# Editing a minibinder against a Bacillota phosphoesterase

The target was a phosphoesterase from Bacillota.

Target sequence: MKKILIFSDTHGDINRCLDIIEKADSVSAIFHAGDYTGDAEDLESIYPNIPIYYVKGNNDYFSKAPSHMLVTIDGVKIFITHGHEQNVKYEYEFMTLRKAAEKYDPDLIIFGHTHIPYTDYKGKATLLNPGSIRYTGTYAEAEIENGKLKTKIIEV

Starting binder: GYLIKSILIYIVESQIRFLLKILRQINKKIKELKEKIAEDGDDGDDDDKKKEIKKLTKLAQIVTSRILMLLRILIKIKNYKW

In silico complex, binder last:
Amino acid sequence: MKKILIFSDTHGDINRCLDIIEKADSVSAIFHAGDYTGDAEDLESIYPNIPIYYVKGNNDYFSKAPSHMLVTIDGVKIFITHGHEQNVKYEYEFMTLRKAAEKYDPDLIIFGHTHIPYTDYKGKATLLNPGSIRYTGTYAEAEIENGKLKTKIIEV
Amino acid sequence: GYLIKSILIYIVESQIRFLLKILRQINKKIKELKEKIAEDGDDGDDDDKKKEIKKLTKLAQIVTSRILMLLRILIKIKNYKW
């Protein structure tokens, strides 16, 4: 079983992320959907042995991080992007985001930007926004075992 | 109370930011040394690089432990009173 922590839109507040990581029994990987990539880089500095996958948000103008990533963990294909380029604030069904991810045939689509925790199962892929530790006090966990995915959004 | 809390938060946060900068530089140097060991070339010099990696790794562990201690202190300060 692989435990995955998912953060987004931390906006300089890594302290609660660190508390969550320290209290977790084990963490196989961390995903950060942007705003700010500097926060993800700070986490990477503290935990160099945990894989940390992060993408640039709309406020990460000078970051060298990619705009999206595709990561496979135990057969589960994970697409992550911030969502600002896919108009996630203005689309109720997130069709631009789903279309951007479609060619990768993902099992999980992670996005941020809205600061609103959100999960749906309307398409093939689970669509997940962890919300913001700073603004909504939320993050997400994913558990992956034998190609099977479970997600939940957690309030801190 | 309120003023003392703000001063303590500022001091602790400043120390954390400083230590994170140092930690990033240590981890960067470790990465550079590992990349040089992985390159084709002179096999005889890799022992010095491996010794330096060990020293830097221990230093990184000390810095990380200090950062985590300061974060625990910061959380206690922020949650104290009102």

All structures and binding changes described here were computed by a prediction model, not measured.

## 1. K49N and L71I

Both edits lay in the binder's second helix. The model could not place the starting binder reliably, so Lys49 and Leu71 had no assignable contacts. The pair was predicted to favor complex formation, and this mutant became the parent sequence, the base for further edits.

Ile71 rested against target Leu18 and Glu22, while Asn49 made no consistent contact. That suggested a useful hydrophobic fit at 71, although the edits were not tested separately.

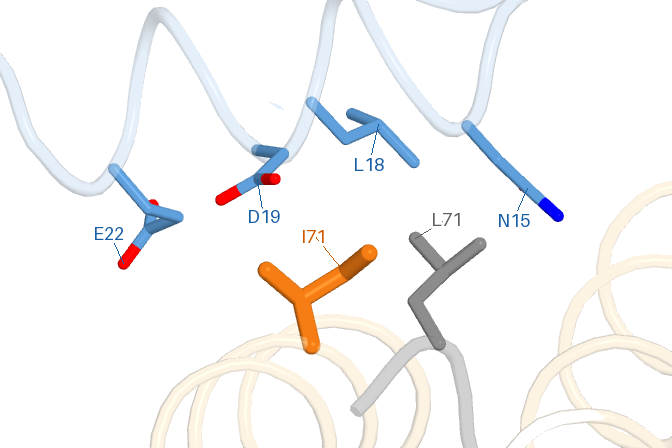
L71I beside target Asn15, Leu18, Asp19 and Glu22, with the old side chain gray, the new one orange and target residues blue. Dashes in these pictures mark polar contacts in a single prediction; only those that persist from model to model count as bonds in the text.

## 2. R17K and L68S

Arg17, in the binder's first helix, grazed target Asn15, and Leu68, in the second, lay against target Glu22, Ile46 and Tyr47. The edits rendered the modelled binder far less sticky, and the parent sequence was kept.

No reliable binding mode remained. Small, polar serine probably could not cover the patch that leucine had, though Lys17 may have contributed.

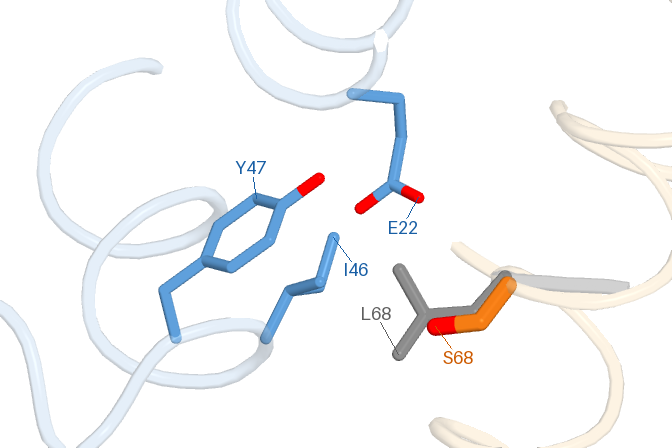
L68S superposed on the parent's pose, with target Glu22, Ile46 and Tyr47.

## 3. I67W and I71W

In the second helix, Ile67 brushed target Leu18 and Ile46, and Ile71 sat on target Leu18 and Glu22. Given two tryptophans, the model expected greatly diminished binding, so both were dropped.

The mutant could not be placed with confidence. Indole rings one helical turn apart were probably too bulky to let the helices meet.

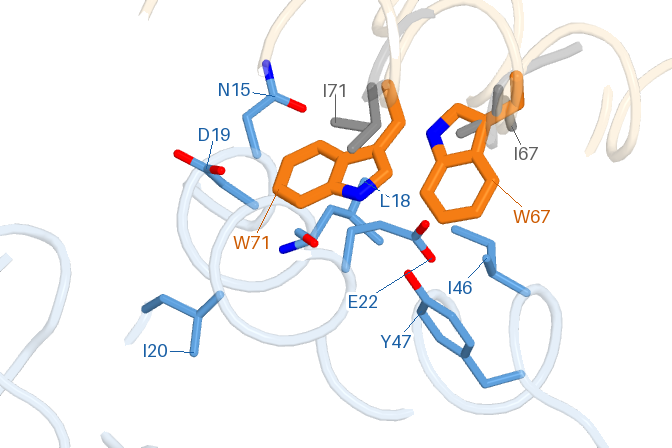
I67W and I71W superposed on the parent's pose, near target Leu18, Glu22 and Ile46.

## 4. L20F and I71K

Leu20, in the first helix, contacted target Ile14 and Asp42, while Ile71 met target Leu18 and Glu22. These edits were predicted to make the binder bind much worse, and neither was retained.

The pose became uncertain. Lysine might have paired with target Glu22, but it also brought charge next to hydrophobic Leu18, and the rigid ring of Phe20 may have fitted poorly.

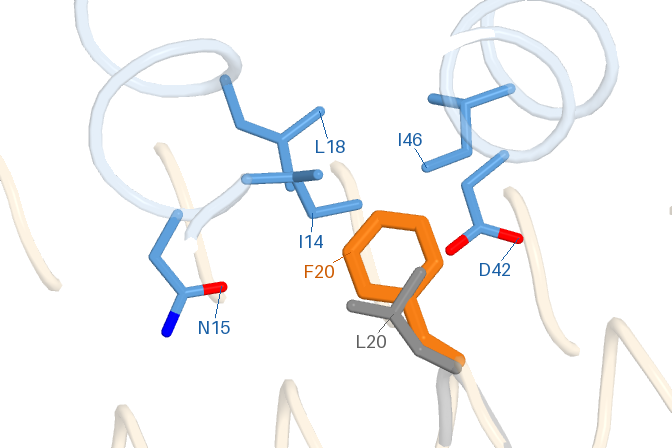
L20F superposed on the parent's pose, near target Ile14, Leu18, Asp42 and Ile46.

## 5. T64V

Thr64, in the second helix, leaned on target Ile46. The edit rendered the binder more potent in the prediction, and the mutant became the parent sequence.

Val64 touched the same residue. Valine has nearly the shape of threonine, with a methyl replacing the hydroxyl, so the gain probably came from a more fully nonpolar contact with the isoleucine.

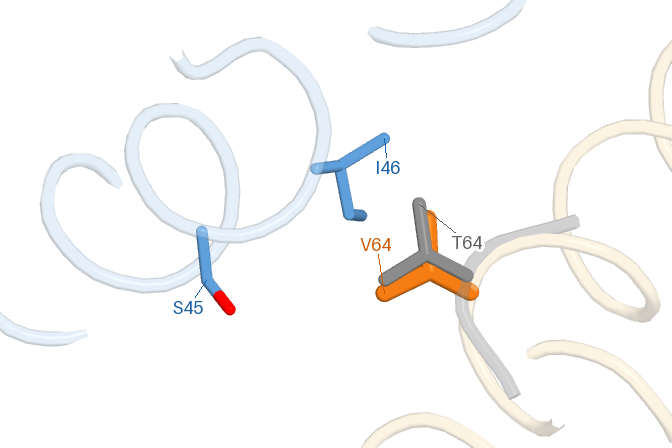
T64V beside target Ser45 and Ile46.

## 6. I67Y and K78L

Ile67 lightly touched target Leu18 and Ile46, and Lys78, further along the helix, formed a salt bridge with target Asp19. The pair was predicted to strongly disfavor complex formation and was discarded.

No dependable pose emerged. Tyrosine may have crowded position 67, while leucine at 78 could form no ion pair. Either could have been responsible.

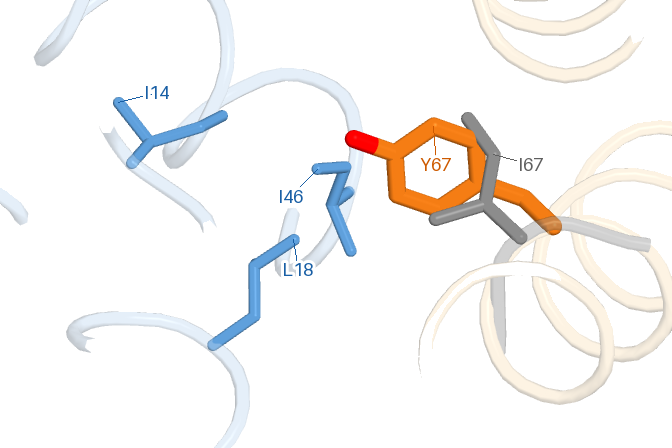
I67Y with target Ile14, Leu18 and Ile46.

## 7. I67T and I71H

Ile67 skimmed target Leu18 and Ile46, while Ile71 now lay across target Leu18, Asp19 and Glu22. The edits left the modelled binder less sticky, and the parent sequence stood.

Thr67 made no lasting contact. His71 kept target Leu18 and Asp19 and hydrogen-bonded to the latter's backbone. Binder Leu23 gained target Ser45, but binder Leu68, Arg72 and Ile75 lost target Tyr47, Glu22 and Lys23, respectively. The new hydrogen bond apparently did not repay the looser fit of the second helix.

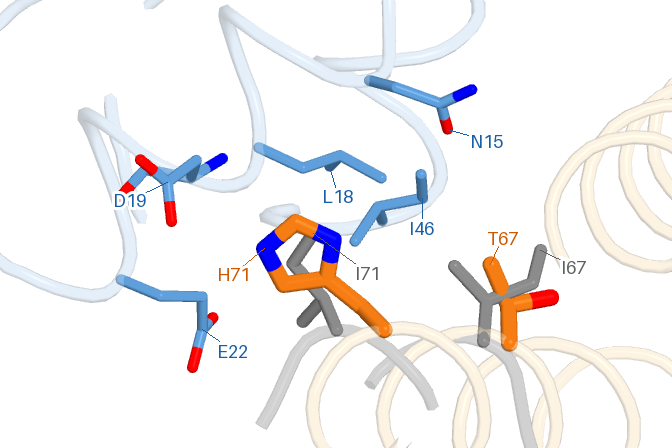
I67T and I71H with target Leu18, Asp19, Glu22 and Ile46.

## 8. R24Y and L68I

Arg24, in the first helix, lay against target Asp42 and formed a salt bridge with it. Leu68 covered target Ile46 and Tyr47. With these edits the model expected sharply diminished binding, and they were set aside.

The binder had no trustworthy placement. Tyrosine removed the positive charge facing the aspartate, a plausible cause, though isoleucine's branching near the backbone may also have spoiled packing at 68.

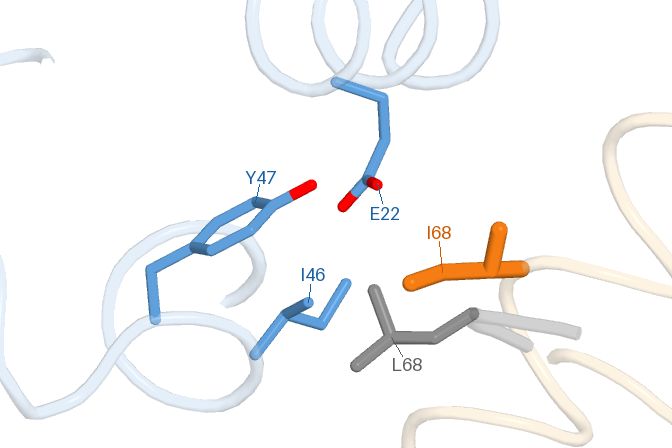
L68I beside target Glu22, Ile46 and Tyr47.

## 9. R24K and R72Y

Each arginine formed a salt bridge, Arg24 with target Asp42 and Arg72, in the second helix, with target Glu22. The edits made predicted binding far worse and were not kept.

The model found no convincing pose. Lysine preserved the charge at 24, whereas tyrosine removed it at 72, making the latter the likelier cause.

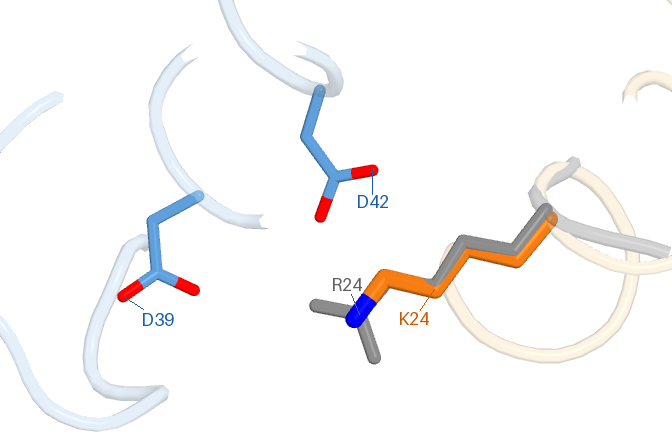
R24K superposed on the parent's pose, with target Asp39 and Asp42.

## 10. R24K and R72L

The same arginines, paired with target Asp42 and Glu22, were replaced, this time with leucine at 72. The mutant was computed to be much less potent, leaving the parent sequence in place.

Again the pose was unresolved. Neither an aromatic nor an aliphatic residue seemed able to replace the ion pair at 72, but both mutants also carried Lys24.

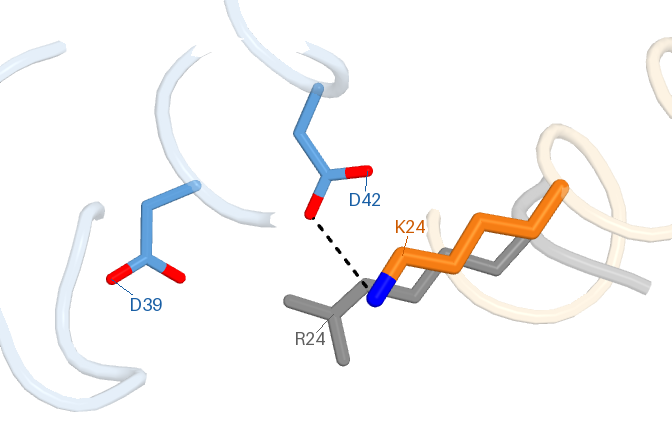
R24K beside target Asp39 and Asp42.

## 11. L68A and K78L

Leu68 rested on target Ile46 and Tyr47, and Lys78 paired with target Asp19. According to the model, the edits heavily disfavored complex formation, so neither was carried forward.

No pose could be trusted. Alanine suits a helix but probably left the hydrophobic patch uncovered, and the simultaneous loss of charge at 78 prevented a clean assignment.

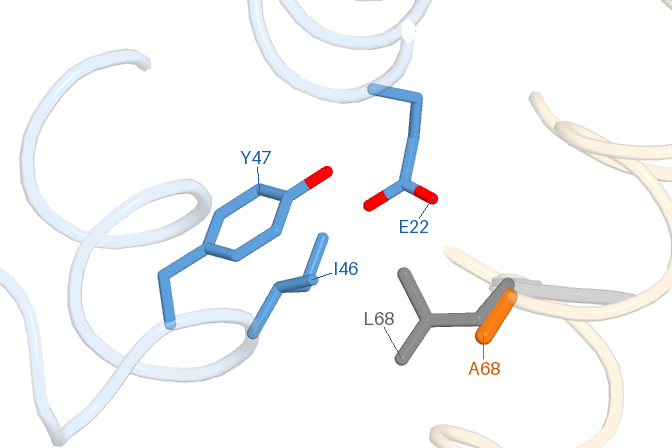
L68A superposed on the parent's pose, with target Glu22, Ile46 and Tyr47.

## 12. I16Y and L23I

In the first helix, Ile16 contacted target Asn15, and Leu23 just reached target Ser45 and Ile46. The edits rendered the binder less sticky in the prediction and were dropped.

The binder shifted, putting Tyr16 on target Ile14 and Ile23 on target Ser45. Binder Leu20 moved from target Ile14 to Ile46, and binder Leu68 picked up target Glu22. Binder Arg24 lost its packing against target Asp42, while binder Asn27 switched its hydrogen bond to the backbone of target Ser45. These exchanges did not clearly explain the decline.

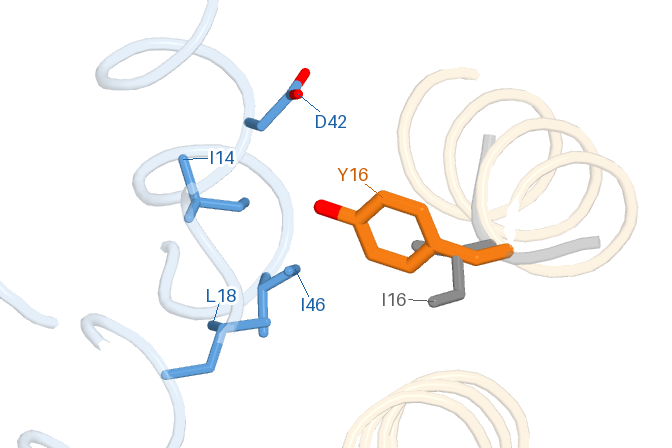
I16Y near target Ile14, Leu18, Asp42 and Ile46, with the parent superposed on the mutant's pose.

## 13. I71A

Ile71 spanned target Leu18, Asp19 and Glu22. Given alanine there, the model expected improved binding, and this mutant became the parent sequence.

The pose shifted, and Ala71 met target Asn15. Binder Leu20 traded target Ile14 for Ile46, and binder Leu23 settled onto target Ser45 and Ile46. Binder Arg24 lost packing against target Asp42, and binder Asn27 lost a hydrogen bond to target Ser45. A small, helix-favoring side chain probably let the binder seat more comfortably, consistent with the poor showing of mutants carrying tryptophan, lysine or histidine here.

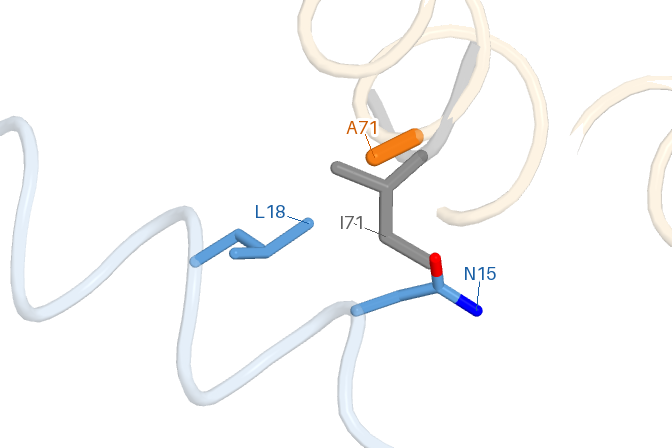
I71A near target Asn15 and Leu18, with the parent superposed on the mutant's pose.

## 14. I16D and L23I

Ile16 now only grazed target Asn15, while Leu23 sat on target Ser45 and Ile46. The edits were predicted to make the binder bind worse, and the parent sequence was retained.

Asp16 remained marginal, and Ile23 kept target Ser45 but lost Ile46. Binder Ile67 and Ala71 gained target Ile46 and Leu18, respectively. Both mutants with L23I had declined, suggesting that leucine's reach mattered, although aspartate may also have suited this acidic surface poorly.

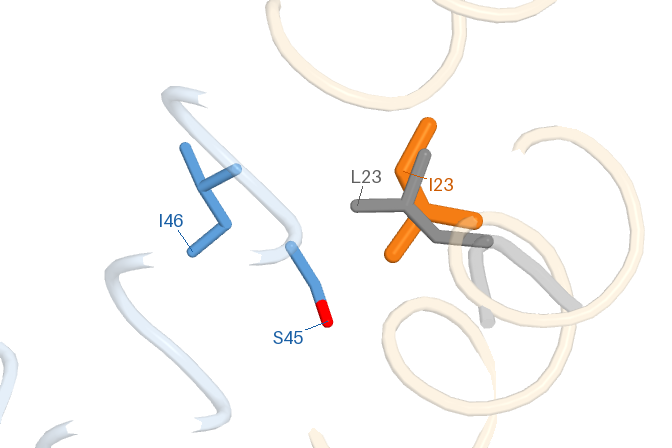
L23I beside target Ser45 and Ile46.

## 15. R24K and K78D

Arg24 formed a salt bridge with target Asp42, and Lys78, since the shift, formed one with target Asp13. The edits rendered the modelled binder more potent, and both entered the parent sequence.

Lys24 preserved its bridge and packed against target Asp42 and Ser45. Asp78 found an oppositely charged partner in target Arg16. Position 78 thus seemed able to use either charge, depending on its partner, though neither edit could be credited alone. That Lys24 was tolerated also pointed to the loss of Arg72 in mutants 9 and 10.

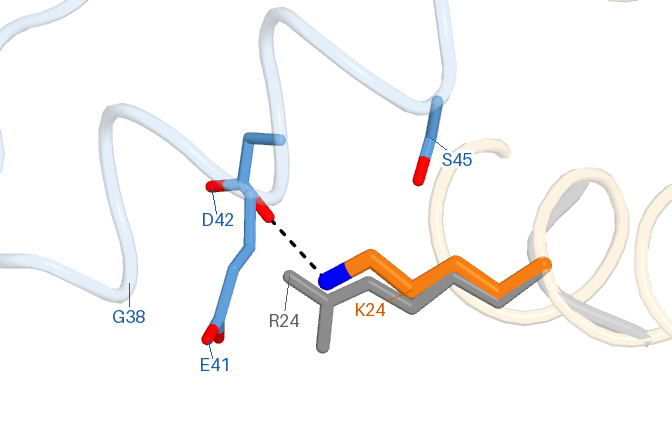
R24K with target Gly38, Glu41, Asp42 and Ser45.

## 16. S14T and I16K

In the first helix, Ser14 had no persistent target contact, and Ile16 brushed target Asn15. The pair was predicted to favor complex formation and was taken into the parent sequence.

Thr14 stayed off the target, while Lys16 hydrogen-bonded to target Asn15, against which binder Ile75 now also packed. Lysine's long, flexible donor probably suited that amide, although an indirect effect of Thr14 could not be excluded.

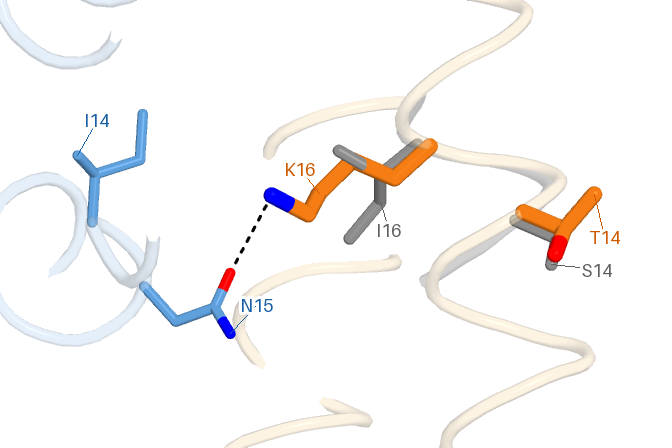
I16K and S14T with target Ile14 and Asn15.

## 17. L20I

Leu20 lay against target Asp42 and Ile46. Isoleucine left the modelled binder about as sticky as before, and the parent sequence was kept.

Ile20 retained target Asp42 but lost Ile46. A similarly sized aliphatic side chain apparently sufficed, even without that contact.

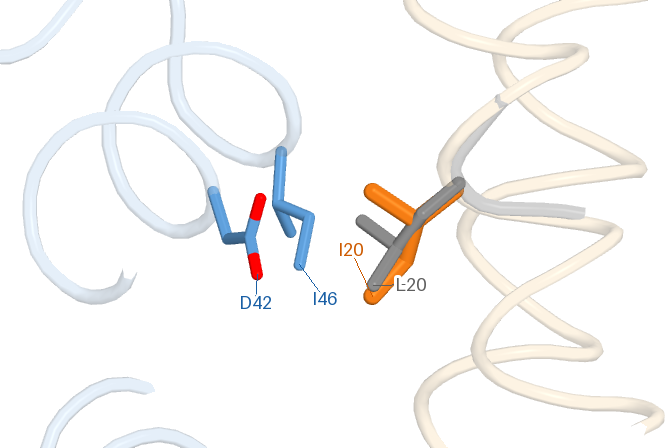
L20I beside target Asp42 and Ile46.

## 18. L20H

This edit again replaced Leu20, on target Asp42 and Ile46. Given histidine, the model expected much diminished binding, and the edit was not adopted.

The binder took a different pose, with His20 against target Glu41, Asp42 and Ser45 and hydrogen-bonded to Asp42. Since isoleucine had also lost target Ile46 at little cost, the likelier problem was a polar ring that favored a poorer overall arrangement.

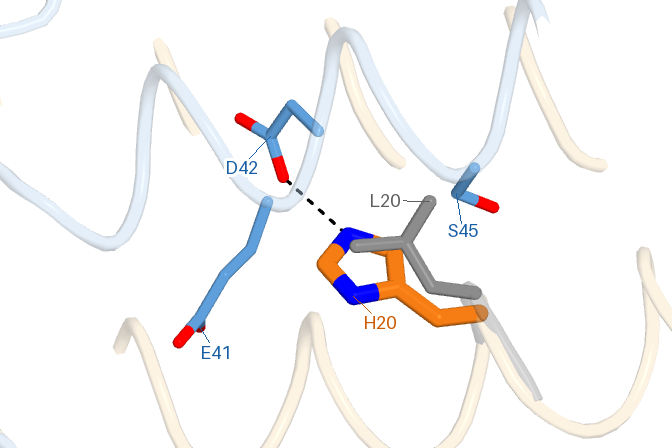
L20H near target Glu41, Asp42 and Ser45, with the parent superposed on the mutant's pose.

## The resulting binder

Mutant 16 was the best overall, with a confidently modelled interface and far better predicted binding than the start. It carried S14T, I16K, R24K, K49N, T64V, L71A and K78D.

Final binder: GYLIKSILIYIVETQKRFLLKILKQINKKIKELKEKIAEDGDDGDDDDNKKEIKKLTKLAQIVVSRILMLARILIKIDNYKW

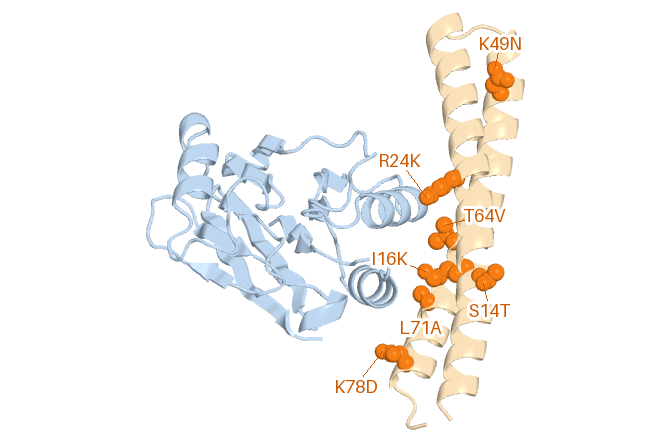
The final complex, with the target pale blue, the binder pale orange and side chains differing from the start as orange spheres.

## What the predictions favored

The predictions favored an aliphatic center on two target helices. Binder Leu20, Leu23 and Val64 gathered around target Ile46, and binder Leu68 covered target Leu18 and Glu22. Isoleucine also served at 20. Position 71 did best as alanine, joining binder Leu74 and Ile75 against target Asn15.

Matched polar groups surrounded that center. Binder Lys24 paired with target Asp42, binder Asp78 and Asn79 engaged target Arg16, and binder Lys16 and Asn27 hydrogen-bonded to target Asn15 and the Ser45 backbone, respectively.

The predictions argued against rings at 20, 67 and 71, replacing Leu23 or Leu68, and removing charge at 24, 72 or 78, although Arg72 had no steady contact in the final model. Most of these cautions came from paired edits. The evidence from single edits favored a nonpolar residue at 64, a small one at 71, and an aliphatic side chain over histidine at 20.